Antibody substitutions at an arginine-bearing site on a secreted protein

An arginine on a short strand, just past a pair of glycines, is the most distinctive residue of this site. The target is a secreted protein, or possibly one domain of it, and the site combines strands, loops and part of a helix. The binder is an antibody Fv. All structures and binding effects described here are computed predictions, and none is an experimental finding.

Target sequence: MVTDQPVAVLPPAADGGRRVRIGGRYVGIAYGLLDVAAFVQEAGLQDWDEMDVVQSSLIDWQGGGPEAWGT

Starting Fv: VH: QVQLVQSGAEVRKPGASVTVSCKTSGYTFTDHEIVWVRQAPGQGLEWMGVIEAQVGVTYFAQKFKGRVTLTRDTSTSTVFMELSSLRSDDTAIYYCARLPAGLGELWGGKVEAFWGQGTLVTVSS VL: DIVMTQSPLSLPVTPGEAASISCRSSQSVLSGLGSTFLDWYLQKPGQSPQLLIYLVSNRATGVPHRFSGSGSGTEFTLKISRVEAEDVGVYYCMQSLKSPTFGQGTKVEIK

Predicted starting complex, target first:
Amino acid sequence: MVTDQPVAVLPPAADGGRRVRIGGRYVGIAYGLLDVAAFVQEAGLQDWDEMDVVQSSLIDWQGGGPEAWGT
Amino acid sequence: QVQLVQSGAEVRKPGASVTVSCKTSGYTFTDHEIVWVRQAPGQGLEWMGVIEAQVGVTYFAQKFKGRVTLTRDTSTSTVFMELSSLRSDDTAIYYCARLPAGLGELWGGKVEAFWGQGTLVTVSS
Amino acid sequence: DIVMTQSPLSLPVTPGEAASISCRSSQSVLSGLGSTFLDWYLQKPGQSPQLLIYLVSNRATGVPHRFSGSGSGTEFTLKISRVEAEDVGVYYCMQSLKSPTFGQGTKVEIK
Repeated sequence: MVTDQPVAVLPPAADGGRRVRIGGRYVGIAYGLLDVAAFVQEAGLQDWDEMDVVQSSLIDWQGGGPEAWGT
Repeated sequence: QVQLVQSGAEVRKPGASVTVSCKTSGYTFTDHEIVWVRQAPGQGLEWMGVIEAQVGVTYFAQKFKGRVTLTRDTSTSTVFMELSSLRSDDTAIYYCARLPAGLGELWGGKVEAFWGQGTLVTVSS
Repeated sequence: DIVMTQSPLSLPVTPGEAASISCRSSQSVLSGLGSTFLDWYLQKPGQSPQLLIYLVSNRATGVPHRFSGSGSGTEFTLKISRVEAEDVGVYYCMQSLKSPTFGQGTKVEIK
């Protein structure tokens, strides 16, 4: 589902990554919080760190929170 | 070379279902999404839905929610679009596409879209 | 849904002349992250659509420099500086900020 939040992080996948959408666009595969931060920076926002990613209300975490990565 | 090759034309009666396949090649299937777009005769493009190939997460335009099912087979790099409860106004060319991912600069400096050849579905009594 | 409205819907042109196509969105297509999710596609007669412009003003790979895009907020323009015969077809704007939607199309044809 396309969400009203600008960033969606999809459920963890079997390849160890989480797909990321910004708006209605698929932007790539994140393997951790820094990758999500990199995608947000490429979307034109200021430098984000891991804490910004964890705390931001702009991110819709699907199928697992910011701590759910891998396996 | 990236290619999306769709199954052939279909004719159905109202109330039936149809499935269109989209076989992809030339790229890593599970790294991308496939979008479905249709075009009724003489009309414009209409976005229907999208499937993310690795996890299988789907999104649909509200108009099609409940009638469209998107699935994929990662072993054959193929996406399937099923449209049910067909009506005569579902007569259209149905396209699968890999639209640009990323924000324009992420993958090799190239920004490209790839479209299937289209599949005509005719719904008539 | 965000409604995309194009004008004109039909645009006869003489080769070598400039062409301009407008696209208006019913609400802003600027994301909360600063990107404007507005793209332009061309569908030549009998062909599948092809990407021309992404994110308002960026040409897709292989797209000639005579195509340019501009705009912000709810108002967007595609310009063709010198129309060639191969440019005939239907041009669509598309937003992808929310559930993606296309404009109705602008048919460009040689007069």

Antibody residues carry the prefix VH or VL, and unprefixed residues belong to the target. Numbering runs sequentially along each chain rather than by an antibody scheme. Each round modifies the current lead, initially the starting Fv, and is compared with it.

1. The first round combines VH E52->D in CDR-H2 with VL S35->I in CDR-L1. VH E52 forms a salt bridge with R19 and rests against L10, while VL S35 hydrogen-bonds to the backbone of A43. The pair weakens predicted affinity, and the starting Fv stays the lead. The variant cannot be placed with confidence. Aspartate may be too short to reach R19, and isoleucine has no hydroxyl to offer A43, but either could be responsible.

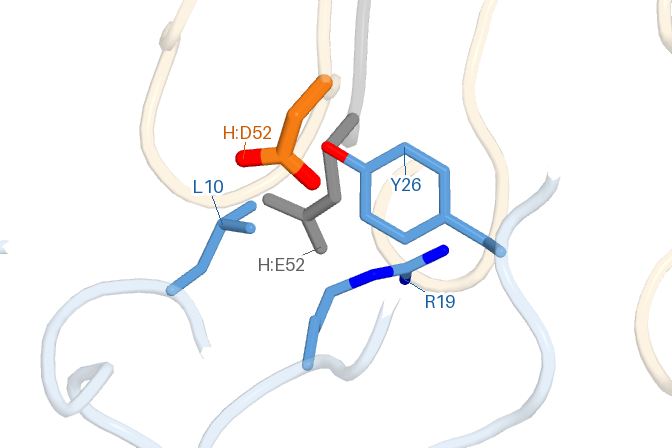
VH E52->D is shown with L10, R19 and Y26, with the old side chain in gray, the new one in orange and target residues in blue. These views use one predicted model apiece and draw its polar contacts as dashes; the discussion ignores those that don't recur across predictions.

2. VH E33->V replaces a CDR-H1 glutamate that pairs with R21 and lies against Y26. The variant is predicted to bind less avidly than the current lead and is set aside. No reliable pose emerges. Since this is the only substitution, the loss belongs to this position, most plausibly because valine cannot balance the charge of R21.

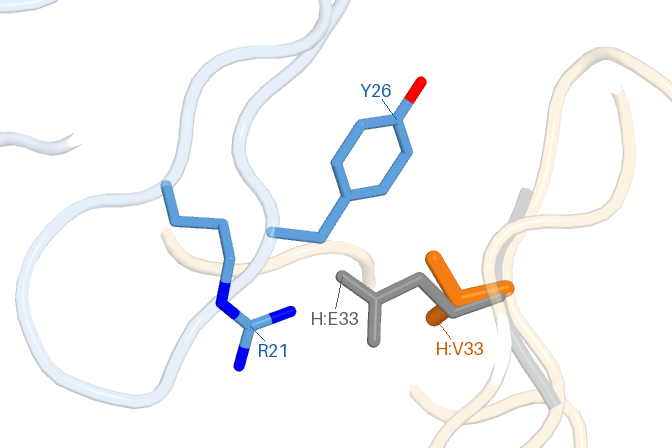
VH E33->V is shown with R21 and Y26, the variant laid onto the earlier design's pose.

3. This round makes VL G32->L, VL F37->Y and VL D39->R, all in CDR-L1. VL G32 grazes L45, VL F37 contacts I22, G23 and R25, and VL D39 forms a salt bridge with R25. Predicted engagement of the target wanes sharply, so the lead is unchanged. The binding geometry is unresolved. An arginine placed opposite R25 should turn attraction into repulsion, although the other substitutions may contribute.

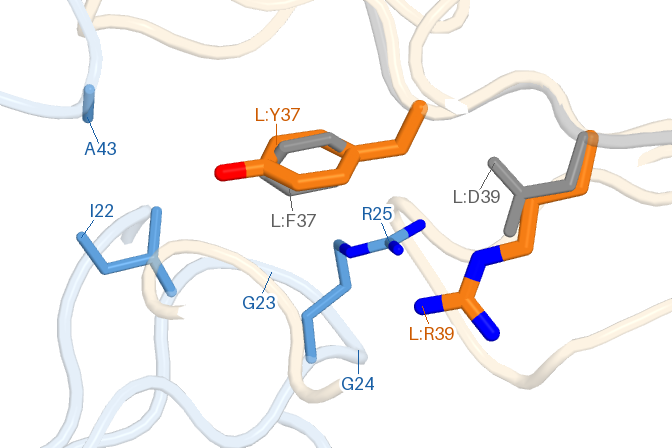
VL F37->Y and VL D39->R are shown with I22, G23, G24, R25 and A43, superimposed on the earlier design's pose.

4. VH V57->L comes with VL L33->F. VH V57 touches L10. VL L33 sits in a hydrophobic pocket lined by P6, V7, I22, A43 and L45, and makes a main-chain hydrogen bond with L45. For this variant, the modelled strength of binding shrinks greatly, and it is dropped. The model finds no dependable arrangement. Both replacements are larger and may fit poorly, but their effects cannot be separated.

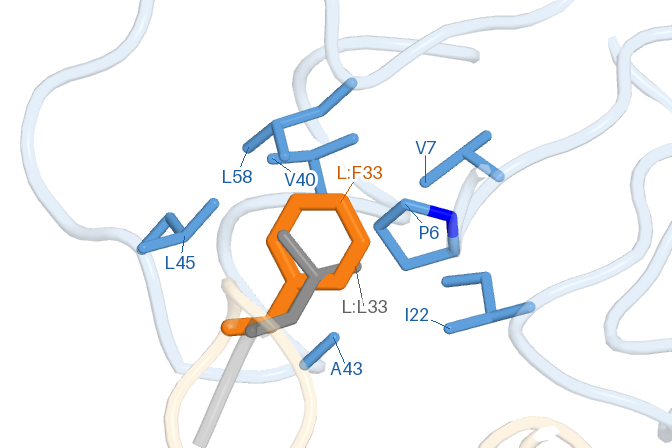
VL L33->F is shown among P6, V7, I22, V40, A43, L45 and L58.

5. VH H32->Y changes a CDR-H1 residue that only brushes Y26. Predicted binding is stronger than that of the current lead, and the variant takes its place. The tyrosine has equally little contact with Y26, while in CDR-H3 the backbone of VH G104 gains a hydrogen bond to E42. The ring may help position the neighbouring loop, but its own contacts do not explain the gain.

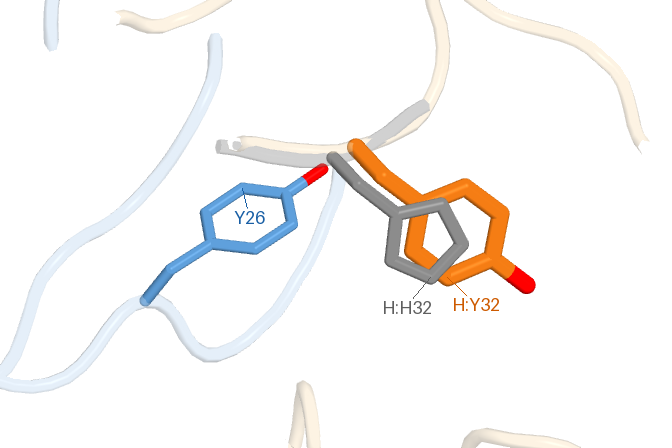
VH H32->Y is shown beside Y26.

6. The substitutions are VL L33->M, VL F37->Y and VL L97->I. VL L33 fills its pocket, VL F37 spans I22, G23 and R25, and VL L97 in CDR-L3 shares a backbone hydrogen bond with G24. Incorporating them is expected to reduce affinity substantially, and none is kept. The methionine meets V40, A43 and L58 and bonds to the main chain of G44 and L45, but loses its packing with P6, V7 and I22. The tyrosine retains only I22, the isoleucine gives up the G24 bond, and VH G104 and VH L106 lose contacts with E42. Small CDR-H2 gains at P11 and A13 apparently cannot offset this broad loosening.

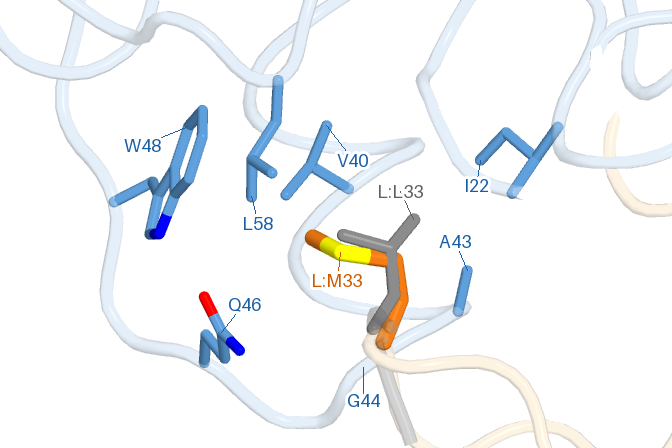
VL L33->M is shown with I22, V40, A43, G44, Q46, W48 and L58.

7. VH G102->R joins VL F37->Y and VL L97->F. VH G102 in CDR-H3 pairs its backbone with Y26 and V27, VL F37 covers I22, G23 and R25, and VL L97 bonds to G24. The combination greatly weakens predicted affinity and is discarded. Its pose is too uncertain to read. A glycine so close to a target strand may have no room for a side chain, though the VL substitutions are also suspects.

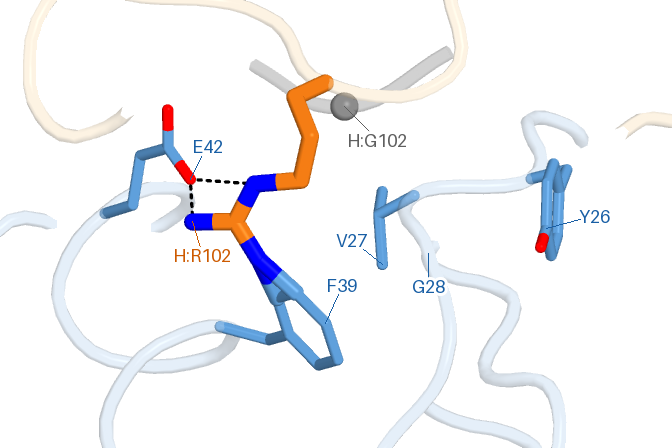
VH G102->R is shown with Y26, V27, G28, F39 and E42.

8. This round pairs VH G104->R with VL S96->D. VH G104 has its backbone bond to E42, and VL S96 in CDR-L3 hydrogen-bonds to R25 and the G24 backbone. The variant is expected to bind less avidly, so the current lead stands. The aspartate keeps the G24 bond, nestles against G24 and R25, and forms a salt bridge with R25. The new arginine hardly reaches E42 despite their opposite charges, and the backbone bond is gone. Losing the glycine therefore looks the likelier cost.

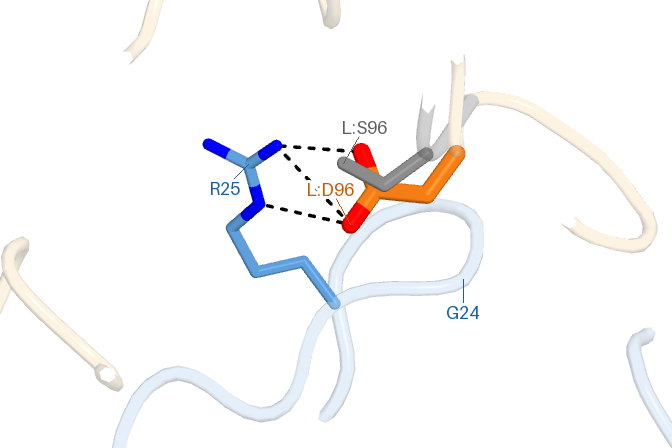
VL S96->D is shown with G24 and R25.

9. VH G104->H and VL L33->N replace the glycine bonded to E42 and the leucine in the hydrophobic pocket. Computed engagement falls steeply, and the lead is retained. No trustworthy complex is obtained. A polar amide is probably a poor match for the pocket, and histidine may restrict a loop conformation that glycine allows.

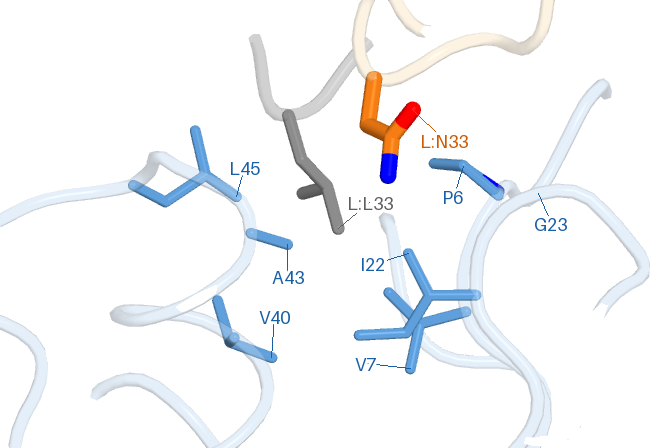
VL L33->N is shown among P6, V7, I22, G23, V40, A43 and L45.

10. VH V50->I and VH Y59->N both fall in CDR-H2. VH V50 has marginal contact with R21, while VH Y59 lies against M1 and R21. The predicted strength of binding shrinks markedly, and neither is carried forward. The variant's placement is uncertain. Asparagine removes a broad aromatic surface, a plausible cause, but isoleucine could also crowd R21.

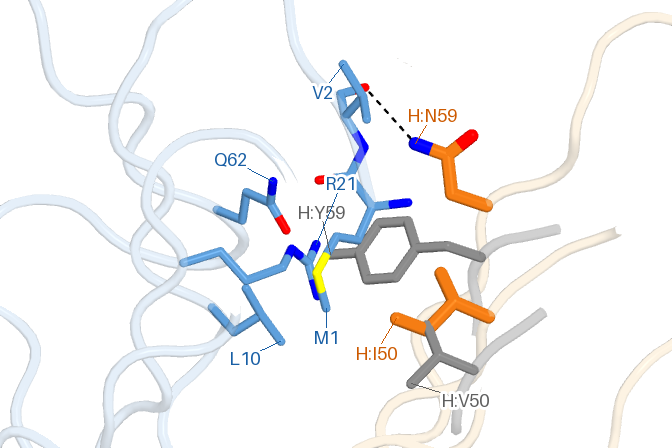
VH Y59->N and VH V50->I are shown with M1, V2, L10, R21 and Q62.

11. VL G32->E is combined with VL S96->D. The glycine skims L45, and the serine bonds to G24 and R25. Modelled binding is stronger than that of the current lead, and this variant becomes the lead. The glutamate rests on P6, and the aspartate again forms a salt bridge with R25 while keeping G24. VL L33 adds contact with V40 and a backbone bond to G44, whereas the VH G104 bond to E42 and the VL L97 bond to G24 disappear. A second carboxylate at R25 and a better-seated CDR-L1 could both help, and neither substitution is tested alone.

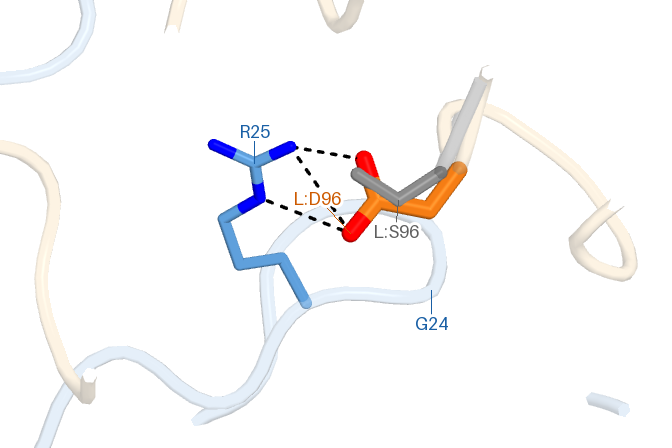
VL S96->D is shown next to G24 and R25.

12. The round makes VH Y59->W, VH L103->F and VH L106->Y. VH Y59 touches M1, V2 and R21. In CDR-H3, VH L103 meets V27, E42 and A43, and VH L106 meets F39. Incorporating the three is predicted to boost affinity, and all pass into the new lead. Each keeps its earlier partners. The tryptophan adds L10 and a hydrogen bond to the M1 backbone, the phenylalanine adds I22, and the tyrosine adds G28 and a hydrogen bond to the I29 backbone. VH E105 also gains a backbone bond to E42, which brings two negative charges close. Larger rings probably cover these surfaces more fully, but the credit belongs to the group.

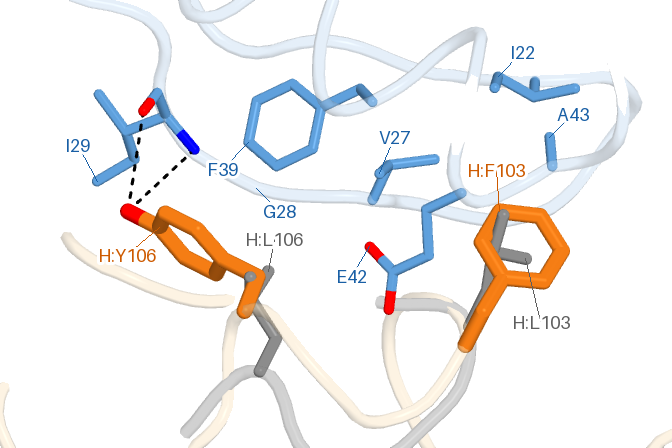
VH L103->F and VH L106->Y are shown with I22, V27, G28, I29, F39, E42 and A43.

13. VH W59->Y, VH E105->L and VL D96->S are made together. VH W59 covers M1, V2, L10 and R21, VH E105 touches and bonds to E42 despite their like charges, and VL D96 engages G24 and R25. The set severely weakens predicted affinity and is rejected. No credible pose remains. Surrendering a salt bridge to R25 may matter, as may the other changes, and any relief of repulsion at E42 is apparently insufficient.

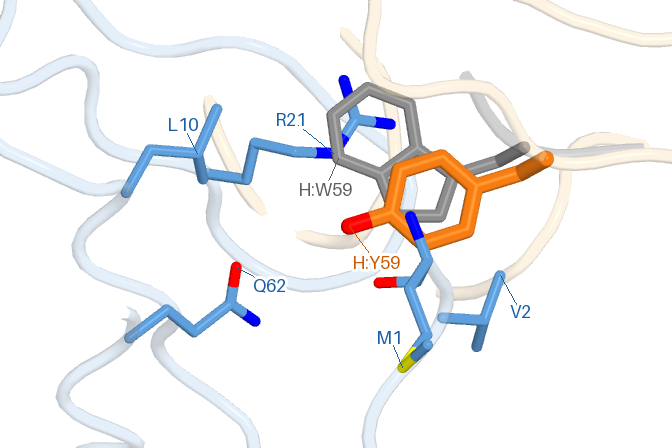
VH W59->Y is shown with M1, V2, L10, R21 and Q62, overlaid on the earlier design's pose.

14. VL L33->W is tested alone. The leucine contacts P6, V7, I22, V40, A43 and L45, with backbone bonds to G44 and L45. The variant is predicted to bind less avidly than the current lead, which is kept. Tryptophan preserves all these contacts, so they do not explain the loss. With the phenylalanine, methionine and asparagine variants also losing, the pocket may favor the particular size and branching of leucine.

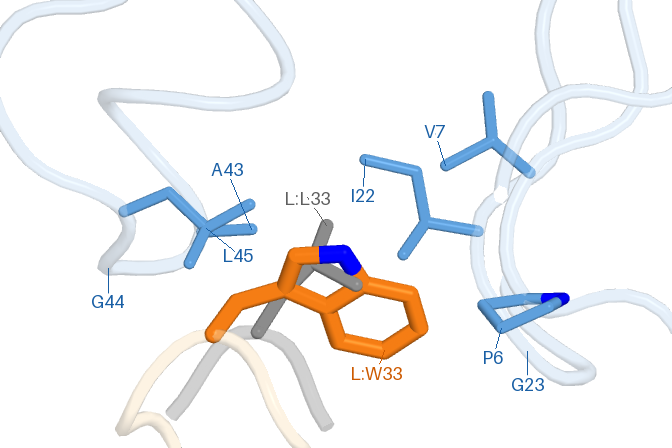
VL L33->W is shown among P6, V7, I22, G23, A43, G44 and L45.

15. The substitutions are VH D31->N, VH W59->Y and VH A113->D. VH D31 touches I29, bonds through its backbone to Y26 and sits near the like-charged D15. VH W59 spans M1, V2, L10 and R21, and VH A113 has no steady target contact. Predicted engagement persists about unchanged, and the lead stays. The asparagine keeps Y26 and I29 without the charge conflict, the tyrosine touches only M1 and V2, and the new aspartate remains clear of the target. VH G102 gains a backbone bond to V27 and VL D96 gains packing with G24, while VH W107 loses Y26. Gains and losses may cancel. Tyrosine is tolerated at VH 59 here, so it probably does not account for round 13 by itself.

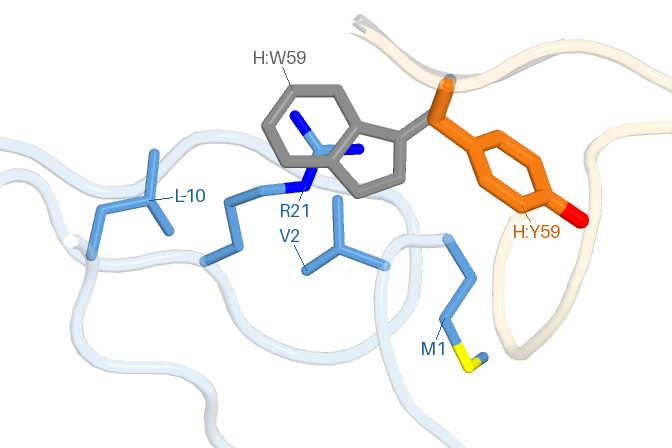
VH W59->Y is shown with M1, V2, L10 and R21.

The best design is the lead from round 12, carrying VH H32->Y, VH Y59->W, VH L103->F, VH L106->Y, VL G32->E and VL S96->D. It is predicted to bind far better than the starting Fv, with moderate confidence in the modelled interface.

Final Fv: VH: QVQLVQSGAEVRKPGASVTVSCKTSGYTFTDYEIVWVRQAPGQGLEWMGVIEAQVGVTWFAQKFKGRVTLTRDTSTSTVFMELSSLRSDDTAIYYCARLPAGFGEYWGGKVEAFWGQGTLVTVSS VL: DIVMTQSPLSLPVTPGEAASISCRSSQSVLSELGSTFLDWYLQKPGQSPQLLIYLVSNRATGVPHRFSGSGSGTEFTLKISRVEAEDVGVYYCMQDLKSPTFGQGTKVEIK

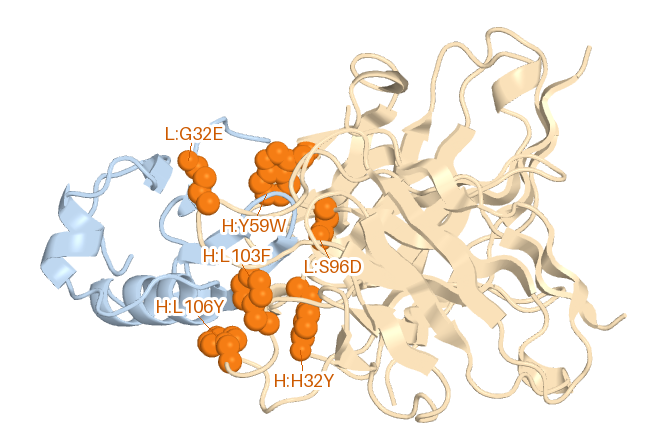
The whole final complex is shown with the target in pale blue, the binder in pale orange and side chains that differ from the start as orange spheres.

The predictions favor a binder that meets the target's arginines with carboxylates: VH E52 at R19, VH E33 at R21, and VL D39 and VL D96 at R25. They favor leucine at VL 33 for the pocket around P6, V7, I22 and L45, with VL S35 bonded to A43 and VL E32 against P6. Aromatic residues appear to suit VH 103 and VH 106, across I22, V27, G28 and the helix from F39 to A43. Either tryptophan or tyrosine serves at VH 59 near the target's N-terminus, and tyrosine is preferred to histidine at VH 32. Glycines at VH 102 and VH 104 seem worth keeping for their backbone bonds to Y26 and E42.

The clearest things to avoid, each tested alone, are valine at VH 33 and tryptophan at VL 33. The predictions also disfavor shortening VH E52, placing a positive charge opposite R25, removing the ring at VH 59, adding bulk at the two CDR-H3 glycines and making VL F37->Y, although each of those appears only alongside other substitutions.